The target is an aminotransferase class I/class II large domain-containing protein from Pseudomonadota.

Target sequence: MKALELVREQPERRRRIFKNTIYFRKQMKSLGFNILGDDHPITPVMLGDANVAQRMSKELLNNGIYAVGFSFPVVPKGMARIRLQINSEHTVEELDKAIKIFKKVGTNLKVI

Starting nanobody, numbered sequentially along the chain: EVQLVESGGGLVQAGGSLRLSCVASGITVSEVVMAWYRQPPGNERDWVATIIRRRIIYADSVKGRFTVSRDNAKNTLYLQMNSLEPEDTATYYCWDANNKIWGQGTLVTVSS

Predicted starting complex, target first:
Amino acid sequence: MKALELVREQPERRRRIFKNTIYFRKQMKSLGFNILGDDHPITPVMLGDANVAQRMSKELLNNGIYAVGFSFPVVPKGMARIRLQINSEHTVEELDKAIKIFKKVGTNLKVI
Amino acid sequence: EVQLVESGGGLVQAGGSLRLSCVASGITVSEVVMAWYRQPPGNERDWVATIIRRRIIYADSVKGRFTVSRDNAKNTLYLQMNSLEPEDTATYYCWDANNKIWGQGTLVTVSS
């Protein structure tokens, strides 16, 4: 009984994650951000510079978005990024709020 | 399939200049994160520059001497190298970070 319910729920959650991920990535790309990977819910927003990645992570947190900065040696030099995870529970309104904050912060830091 | 082909390497005296080209197929160079790396003989690949949309980030060792540019009509990334030093001797590679594809490289030899 419980095993059958879990199996049935997983495809629906996977579909919602996929849909949210595609929407988020598309909106971010239209703003001028570059995100690595195809449709993976972990979304690395490429920044290149380690200092910019750290500053953007901090500014996003100040605006209520948790996105972790990654730089050398965890990723190659010149490939610094911030990473956030899209999940099945995100609403379009929450995604739109996040996208607006990314636009503000990204414009402020001249990433876009 | 993505293919990157570097050219323009050769022998040049210290203080000289070279322009490298990276012709891409299977991608649009303006839509992906592109980079230049170099591998000195007997050493690891070292980062040179990254281009993300309109932003270009340079390694400290090449700042002011090297310039990255892009010709979207030719789908080509360029590396203009000025004031070359013997330590710039290396095989130069372009890299597509989105697809994780390297070019075959072009050798630059700077003699004193």
């Amino acid at each position: 009984m419980k095993a059958l319910e879990l199996v049935r729920e997983q495809p629906e959650r996977r579909r919602r994650i996929f849909k949210n991920t595609i929407y988020f990535r598309k909106q971010m790309k239209s703003l001028g951000f570059n995100i690595l990977g195809d449709d993976h819910p972990i979304t690395p927003v490429m920044l290149g510079d380690a200092n910019v990645a750290q500053r953007m992570s901090k500014e996003l947190l100040n605006n209520g978005i948790y996105a972790v900065g990654f730089s050398f040696p965890v990723v190659p030099k010149g490939m610094a990024r911030i990473r956030l995870q899209i999940n099945s529970e995100h609403t379009v309104e929450e995604l739109d709020k996040a996208i607006k904050i990314f636009k503000k912060v990204g414009t402020n830091l001249k990433v876009i | 399939e993505v293919q990157l082909v570097e050219s323009g390497g050769g022998l040049v005296q210290a203080g000289g200049s070279l322009r490298l080209s990276c012709v891409a197929s299977g991608i649009t160079v303006s839509e992906v994160v592109m980079a230049w790396y170099r591998q000195p003989p007997g050493n690891e690949r070292d980062w040179v520059a990254t281009i993300i949309r309109r932003r270009i980030i340079y390694a400290d060792s090449v700042k002011g001497r090297f310039t990255v540019s892009r010709d979207n009509a030719k789908n080509t990334l360029y590396l203009q190298m000025n004031s070359l030093e013997p330590e710039d001797t290396a095989t130069y590679y372009c890299w597509d970070a989105n697809n994780k594809i390297w070019g075959q490289g072009t050798l630059v030899t700077v003699s004193s």

All structures and verdicts on binding here come from computation, and none has been checked by experiment.

The first variant, I52->T/R53->K, is predicted to be very harmful. In the starting design, which serves as the baseline, CDR2 residue I52 rests against the target's M46 and L47, while R53 hydrogen-bonds to the target backbone at K29, G32 and F33. The variant cannot be placed reliably on the target. Threonine offers less nonpolar surface, and lysine keeps the charge but lacks arginine's broad array of hydrogen-bond donors, so either change could be responsible.

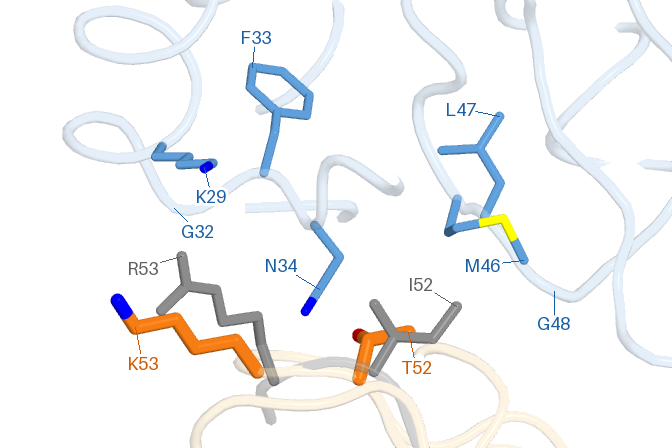
I52->T/R53->K is shown near target K29, G32, F33, M46 and L47, with old side chains gray, new ones orange and target residues blue. Here and below, any dashes link polar atoms that lie close in one sampled model; the discussion ignores those that don't recur across predictions.

R55->I/I57->L, also in CDR2, is predicted to do great harm. The baseline's R55 hydrogen-bonds to the backbone of target L47 and lies against V111, whereas I57 only grazes target L47, G48 and D49. No dependable binding mode emerges. An isoleucine side chain cannot donate a hydrogen bond, which makes position 55 the likelier source of trouble.

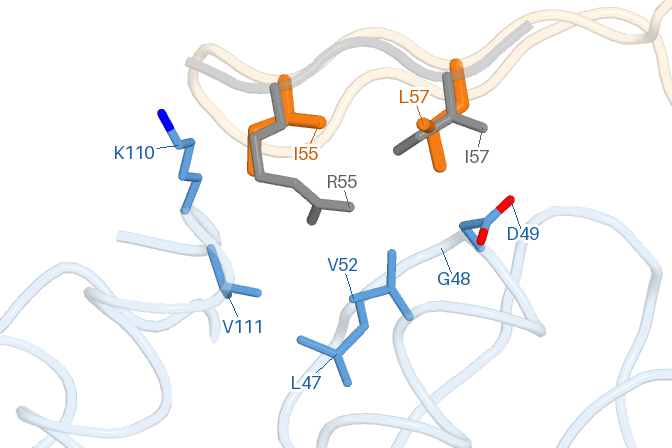
R55->I/I57->L is shown beside target L47, G48, D49 and V111.

For T50->N/R53->W, the prediction is severe harm. T50 in CDR2 normally hydrogen-bonds to the backbone of target G78, and the variant's position on the target is uncertain. Asparagine holds its polar atoms farther out than threonine does. Tryptophan, rigid and with a lone side-chain donor, seems a poor substitute for an arginine that reaches along the backbone from target K29 to F33.

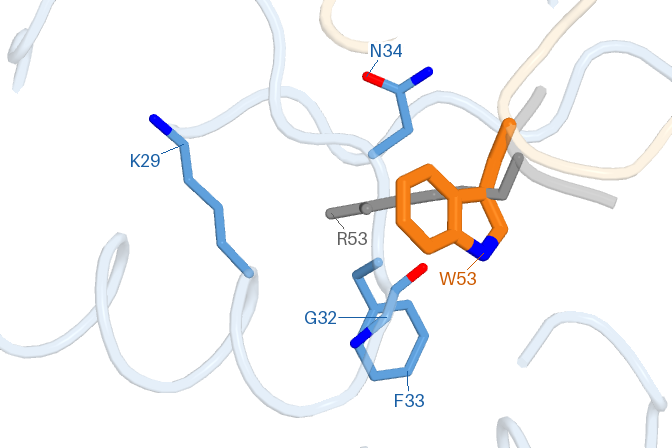
R53->W is shown with target K29, G32, F33 and N34.

E31->Q/I57->L is predicted to be harmful, though less drastically. The backbone hydrogen bond between CDR1 residue 31 and target N34 fades to a glancing contact, while the new leucine settles against target G48 and D49. That closer fit brings no net benefit. Since the complex survives with leucine at 57, suspicion for the earlier collapse falls more firmly on R55->I.

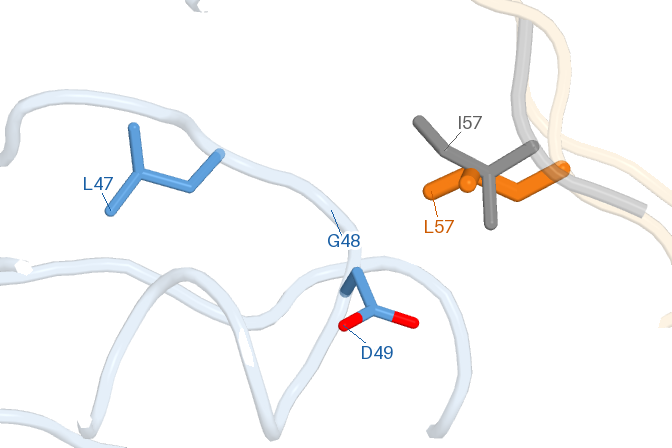
I57->L is shown next to target L47, G48 and D49.

The pair I52->A/I57->R is predicted to be strongly harmful, and leaves no trustworthy arrangement of the two proteins. Alanine removes most of the side chain that covers target M46 and L47. Arginine at 57 might in principle pair with target D49, but nothing here shows that it does.

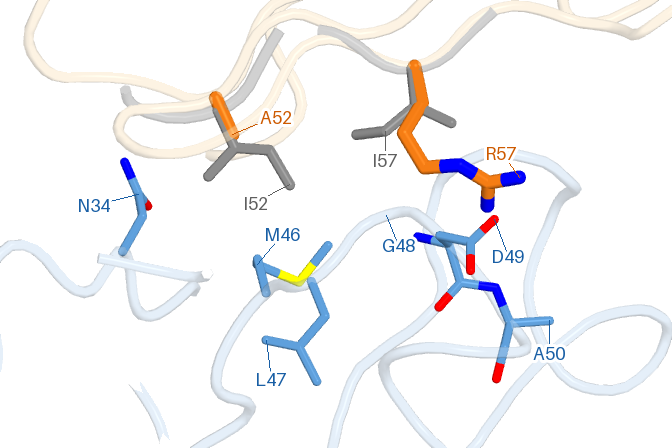
I52->A/I57->R is laid onto the baseline's pose near target M46, L47, G48 and D49.

With V33->I/R55->S, the predicted effect is very harmful. V33 in CDR1 nestles among target N34, M46 and M79, where an extra carbon may be awkward to accommodate. Serine at 55 is probably too short to reach the target's L47 backbone or V111 as arginine does. The modelled complex is too uncertain to distinguish these explanations.

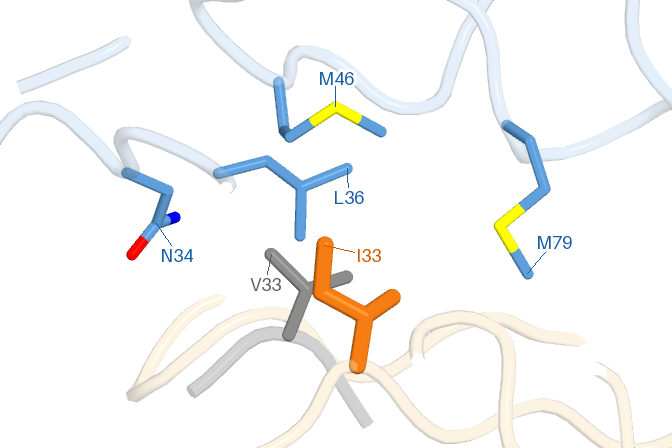
V33->I is shown among target N34, L36, M46 and M79.

V33->S/N98->Q is predicted to be helpful. Serine at 33 gives up valine's contact with target M79, keeps the one with M46, and forms a hydrogen bond to N34. In CDR3, N98 merely leans on target L36, but the longer glutamine lies against G37 and hydrogen-bonds to both its backbone and D38. The binder's R53 loses its hydrogen bond to target G32. The added polar contacts plausibly outweigh the losses, although neither replacement can be credited alone. Both enter the baseline.

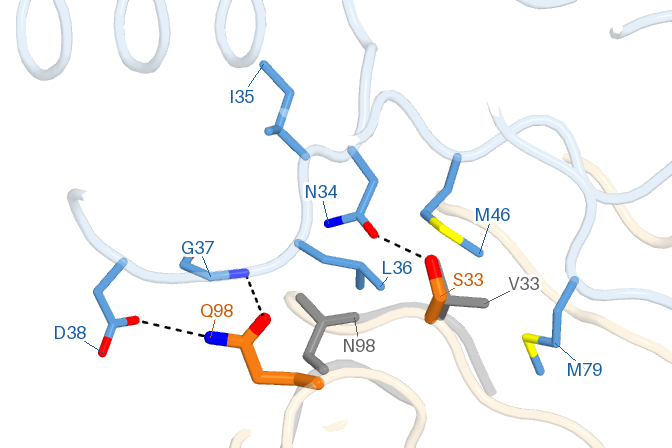
V33->S/N98->Q is shown with target N34, L36, G37, D38, M46 and M79.

Against this new baseline, S33->R/R55->Q is predicted to be highly harmful. The nanobody no longer finds a well-defined seat. Arginine brings a long, charged chain to the spot where serine fits between target N34 and M46. Glutamine at 55 can still donate hydrogen bonds, but it has neither the reach nor the charge of the arginine that meets target L47.

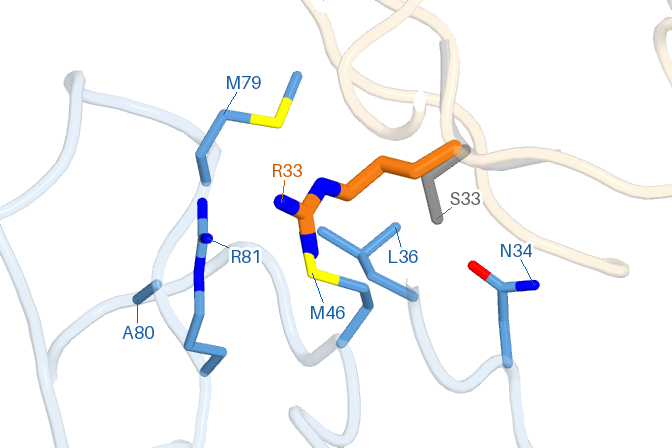
S33->R is laid onto the baseline's pose near target N34, L36, M46 and M79.

Great harm is predicted for I52->Y/Q98->M, whose docking is unresolved. Tyrosine places a large ring where isoleucine meets target M46 and L47. Methionine is about as long as glutamine but lacks the amide that bonds to target G37 and D38. Smaller and larger residues at 52 have now both fared badly, hinting at a need for a particular shape, though each comes with a second replacement.

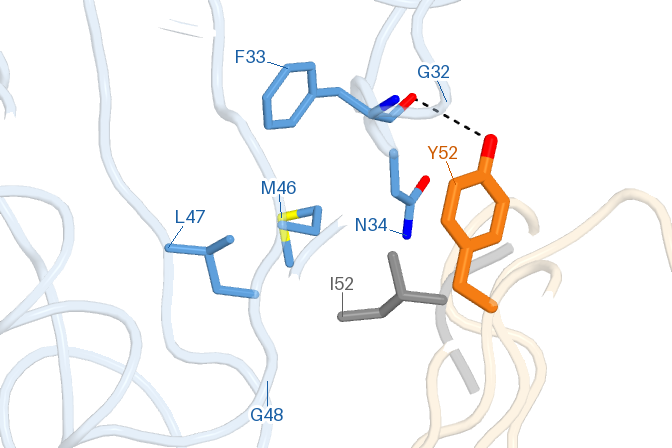
I52->Y is shown beside target N34, M46, L47 and G48.

The variant I57->Y/Q98->I is predicted to be very harmful. In this baseline, I57 sits against target G48 and D49, where a tyrosine ring may be too bulky. Isoleucine at 98 has no polar group to offer target G37 or D38. With no credible complex to inspect, both explanations remain conjecture.

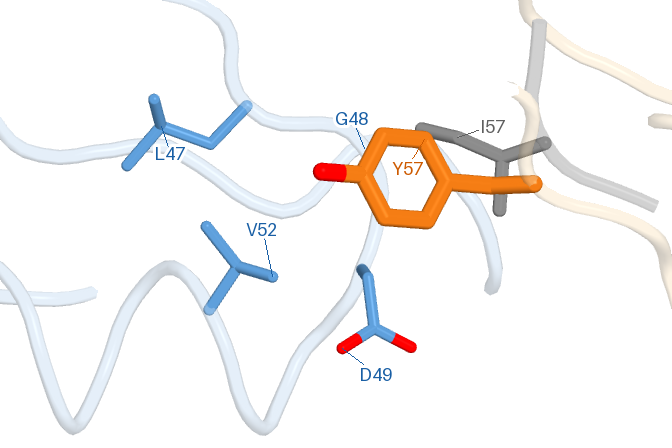
I57->Y is shown near target L47, G48, D49 and V52.

E31->D/K100->E is predicted to be helpful. Aspartate at 31 retains the backbone hydrogen bond to target N34, and CDR3 residue 100 makes no lasting contact with the target as either lysine or glutamate. The contacts therefore do not explain the gain. A more negative binder might suit a site that includes several lysines, or the loops might sit slightly differently. Both replacements are carried forward, joining S33 and Q98 in the baseline.

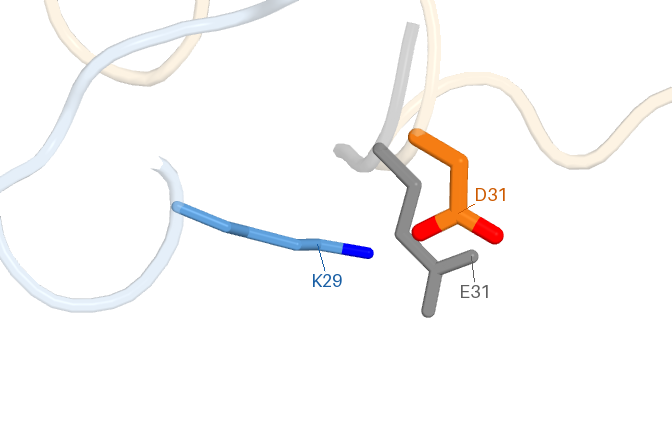
E31->D is shown with target K29.

S33->H/R53->Q is predicted to be severely harmful. The baseline's R53 hydrogen-bonds to the backbone of target K29 and F33 and rests on G32 and N34, a span that the shorter, neutral glutamine may be unable to cover. Histidine also puts a ring in place of the small hydroxyl through which S33 can engage target N34. No clear binding geometry remains.

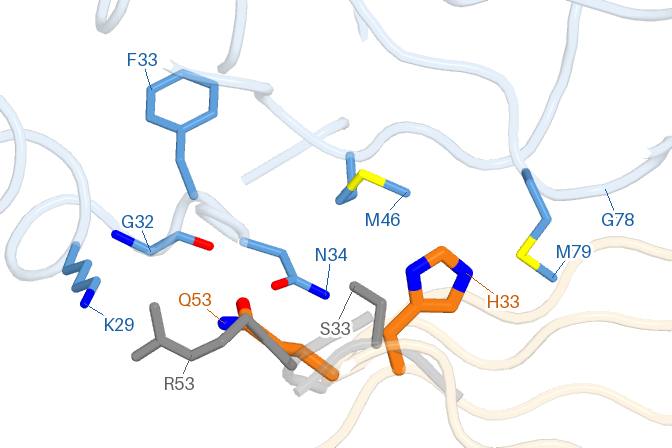
S33->H/R53->Q is shown among target K29, G32, F33, N34 and M46.

For D31->Y/A97->L, the predicted harm is large, and the nanobody's placement becomes unreliable. A97 in CDR3 fits against target L36 and M79. Leucine matches these nonpolar neighbors chemically, but may need more room than they leave. Tyrosine at 31 removes a negative charge and could disturb the backbone hydrogen bond to target N34.

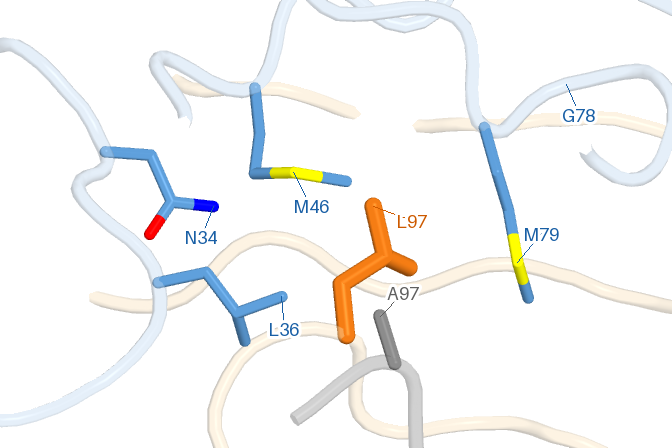
A97->L is shown beside target N34, L36, M46 and M79.

R55->W/W95->T is predicted to do serious harm. W95 in CDR3 lays its broad ring against target M79, a favorable sort of pairing that threonine is too small to reproduce. Tryptophan at 55 could conceivably cover target V111, but is unlikely to copy arginine's bond to the L47 backbone. The modelling yields no convincing complex.

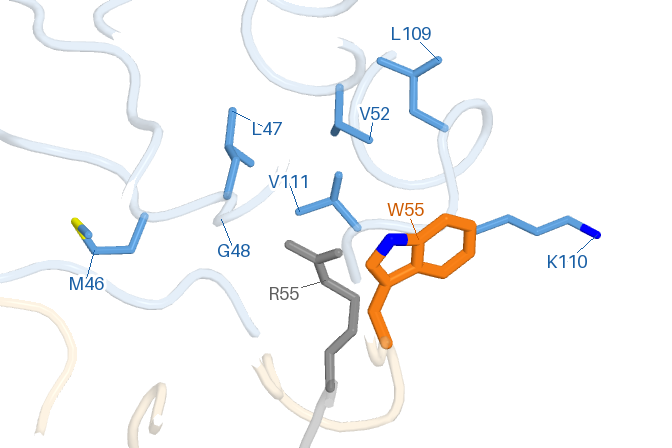
R55->W is shown near target L47, G48, K110 and V111.

The combination R55->T/Q98->S is predicted to be very harmful, again without a settled orientation on the target. Both replacements keep a polar group but pull it closer to the binder's own backbone. If R55 needs its length to reach target L47, and Q98 to reach G37 and D38, short hydroxyl side chains would serve neither purpose.

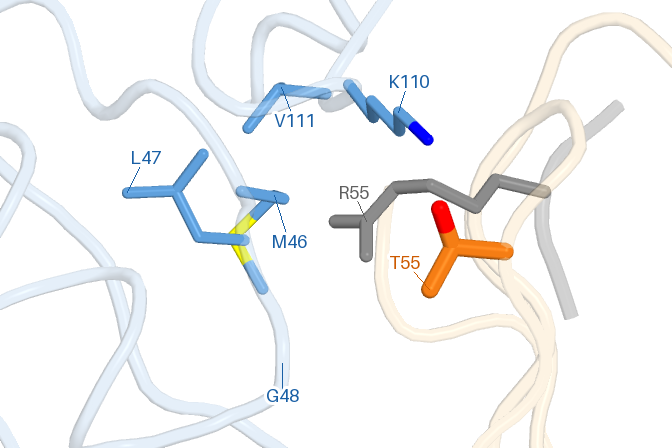
R55->T is shown with target L47, G48, K110 and V111.

M34->W/R53->D is predicted to be strongly harmful. The binder's M34, in CDR1, only brushes target M79. This position usually points into the core of a nanobody, so tryptophan may strain the fold. Aspartate at 53 reverses the charge and cannot normally donate hydrogen bonds to the backbone carbonyls of target K29 and F33. The variant has no reliable bound structure.

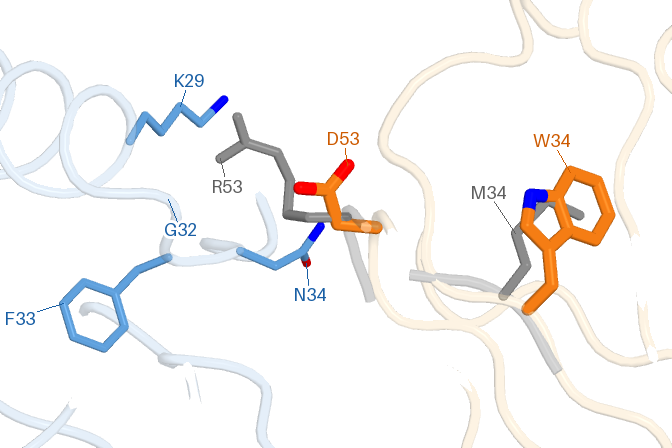
M34->W/R53->D is shown with target K29, G32, F33 and N34.

With M34->N/T50->E, heavy harm is predicted, and how the two proteins would meet is unclear. The baseline's T50 both touches target G78 and hydrogen-bonds to its backbone. Glutamate is longer and charged, and probably suits such a close approach poorly. Asparagine at the binder's position 34 may separately unsettle the core by introducing a polar group.

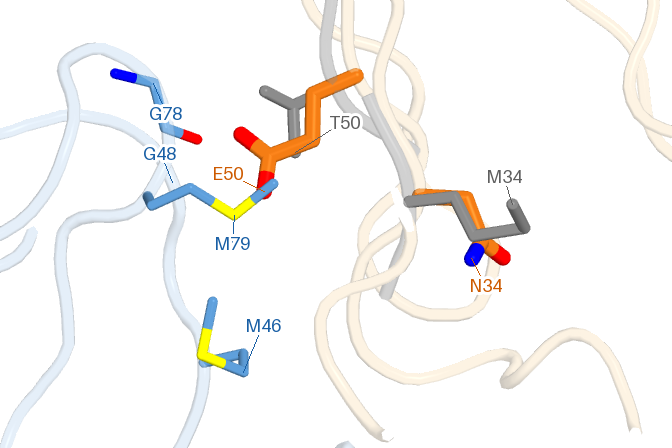
M34->N/T50->E is laid onto the baseline's pose near target M46, G48, G78 and M79.

I57->Y/Q98->N is predicted to be very harmful. Tyrosine displaces the isoleucine that rests on target G48, and position 98 reverts to its original asparagine, which in the starting design forms no bond to target G37 or D38. That design nevertheless has a defined binding mode, and this variant does not. The tyrosine, present in an earlier collapse as well, is thus the stronger suspect.

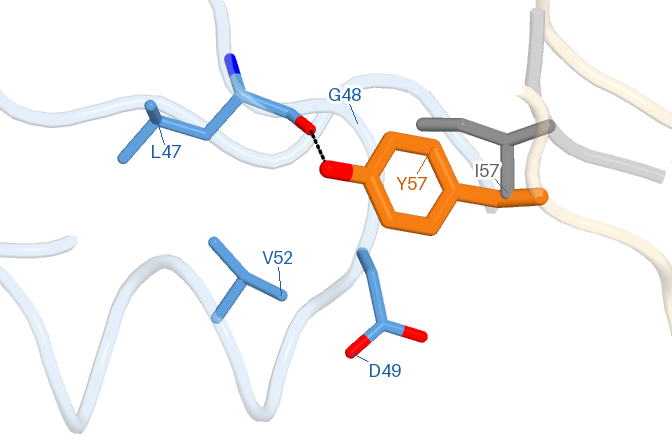
I57->Y is shown alongside target L47, G48, D49 and V52.

S33->F/R55->K is predicted to be highly harmful. Here the complex holds together. Phenylalanine spreads over target N34, I35, L36 and M46, and the binder's T50, I52 and Q98 gain contacts with target M79, N34 and L36, respectively. However, serine's hydrogen bond to target N34 disappears, as does the backbone bond from D31, while R53 loses its bond to target F33 and its contact with G32. Lysine at 55 only skims target K110, abandoning L47 and V111. The extra packing appears to be a poor trade for the lost hydrogen bonds.

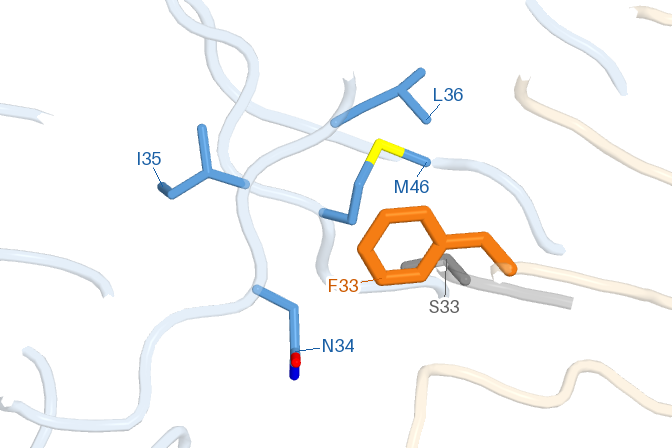
S33->F is shown against target N34, I35, L36 and M46.

The best design overall is the baseline carrying E31->D/V33->S/N98->Q/K100->E. It is predicted to be far better than the starting nanobody, although confidence in its modelled interface is only moderate.

Final sequence: EVQLVESGGGLVQAGGSLRLSCVASGITVSDVSMAWYRQPPGNERDWVATIIRRRIIYADSVKGRFTVSRDNAKNTLYLQMNSLEPEDTATYYCWDAQNEIWGQGTLVTVSS

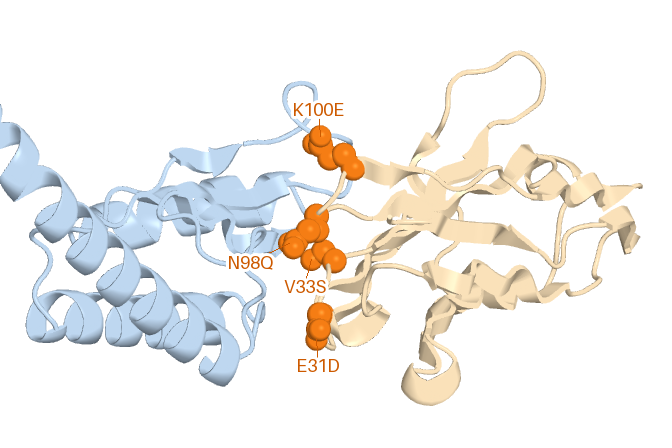
The whole final complex is shown with the target pale blue, the binder pale orange and the side chains that differ from the start as orange spheres.

The predictions favor a binder that forms hydrogen bonds to this target's exposed backbone and fits closely around its M46, L47 and M79. Because every variant changes two positions, the preferences for individual residues are inferences. The most consistent is for arginine at binder positions 53 and 55, the first reaching the target backbone at K29 and F33, and the second at L47. Every variant that replaces either is predicted to be much worse, even when lysine preserves the charge.

Among the other polar contacts, the predictions favor a small serine at 33 for target N34, glutamine at 98 for target G37 and D38, and threonine at 50 for target G78. The nonpolar contacts appear best served by isoleucine at 52 against target M46 and L47, isoleucine at 57 against G48, tryptophan at 95 against M79, and a compact alanine at 97 beside L36 and M79. The binder's framework residues Y37 and W47, never varied, complete the interface at the target's K77 and G78 loop. Aspartate at 31, which keeps the backbone bond to target N34, is favored together with glutamate at 100, for reasons the contacts leave open.

The changes to avoid, by these predictions, are shortening the long polar side chains at 53, 55 and 98, stripping them of their donors, disturbing the binder's M34, and adding bulk at 33, 52, 57 or 97. On this surface, well-placed hydrogen bonds appear to be worth more than a larger area of contact.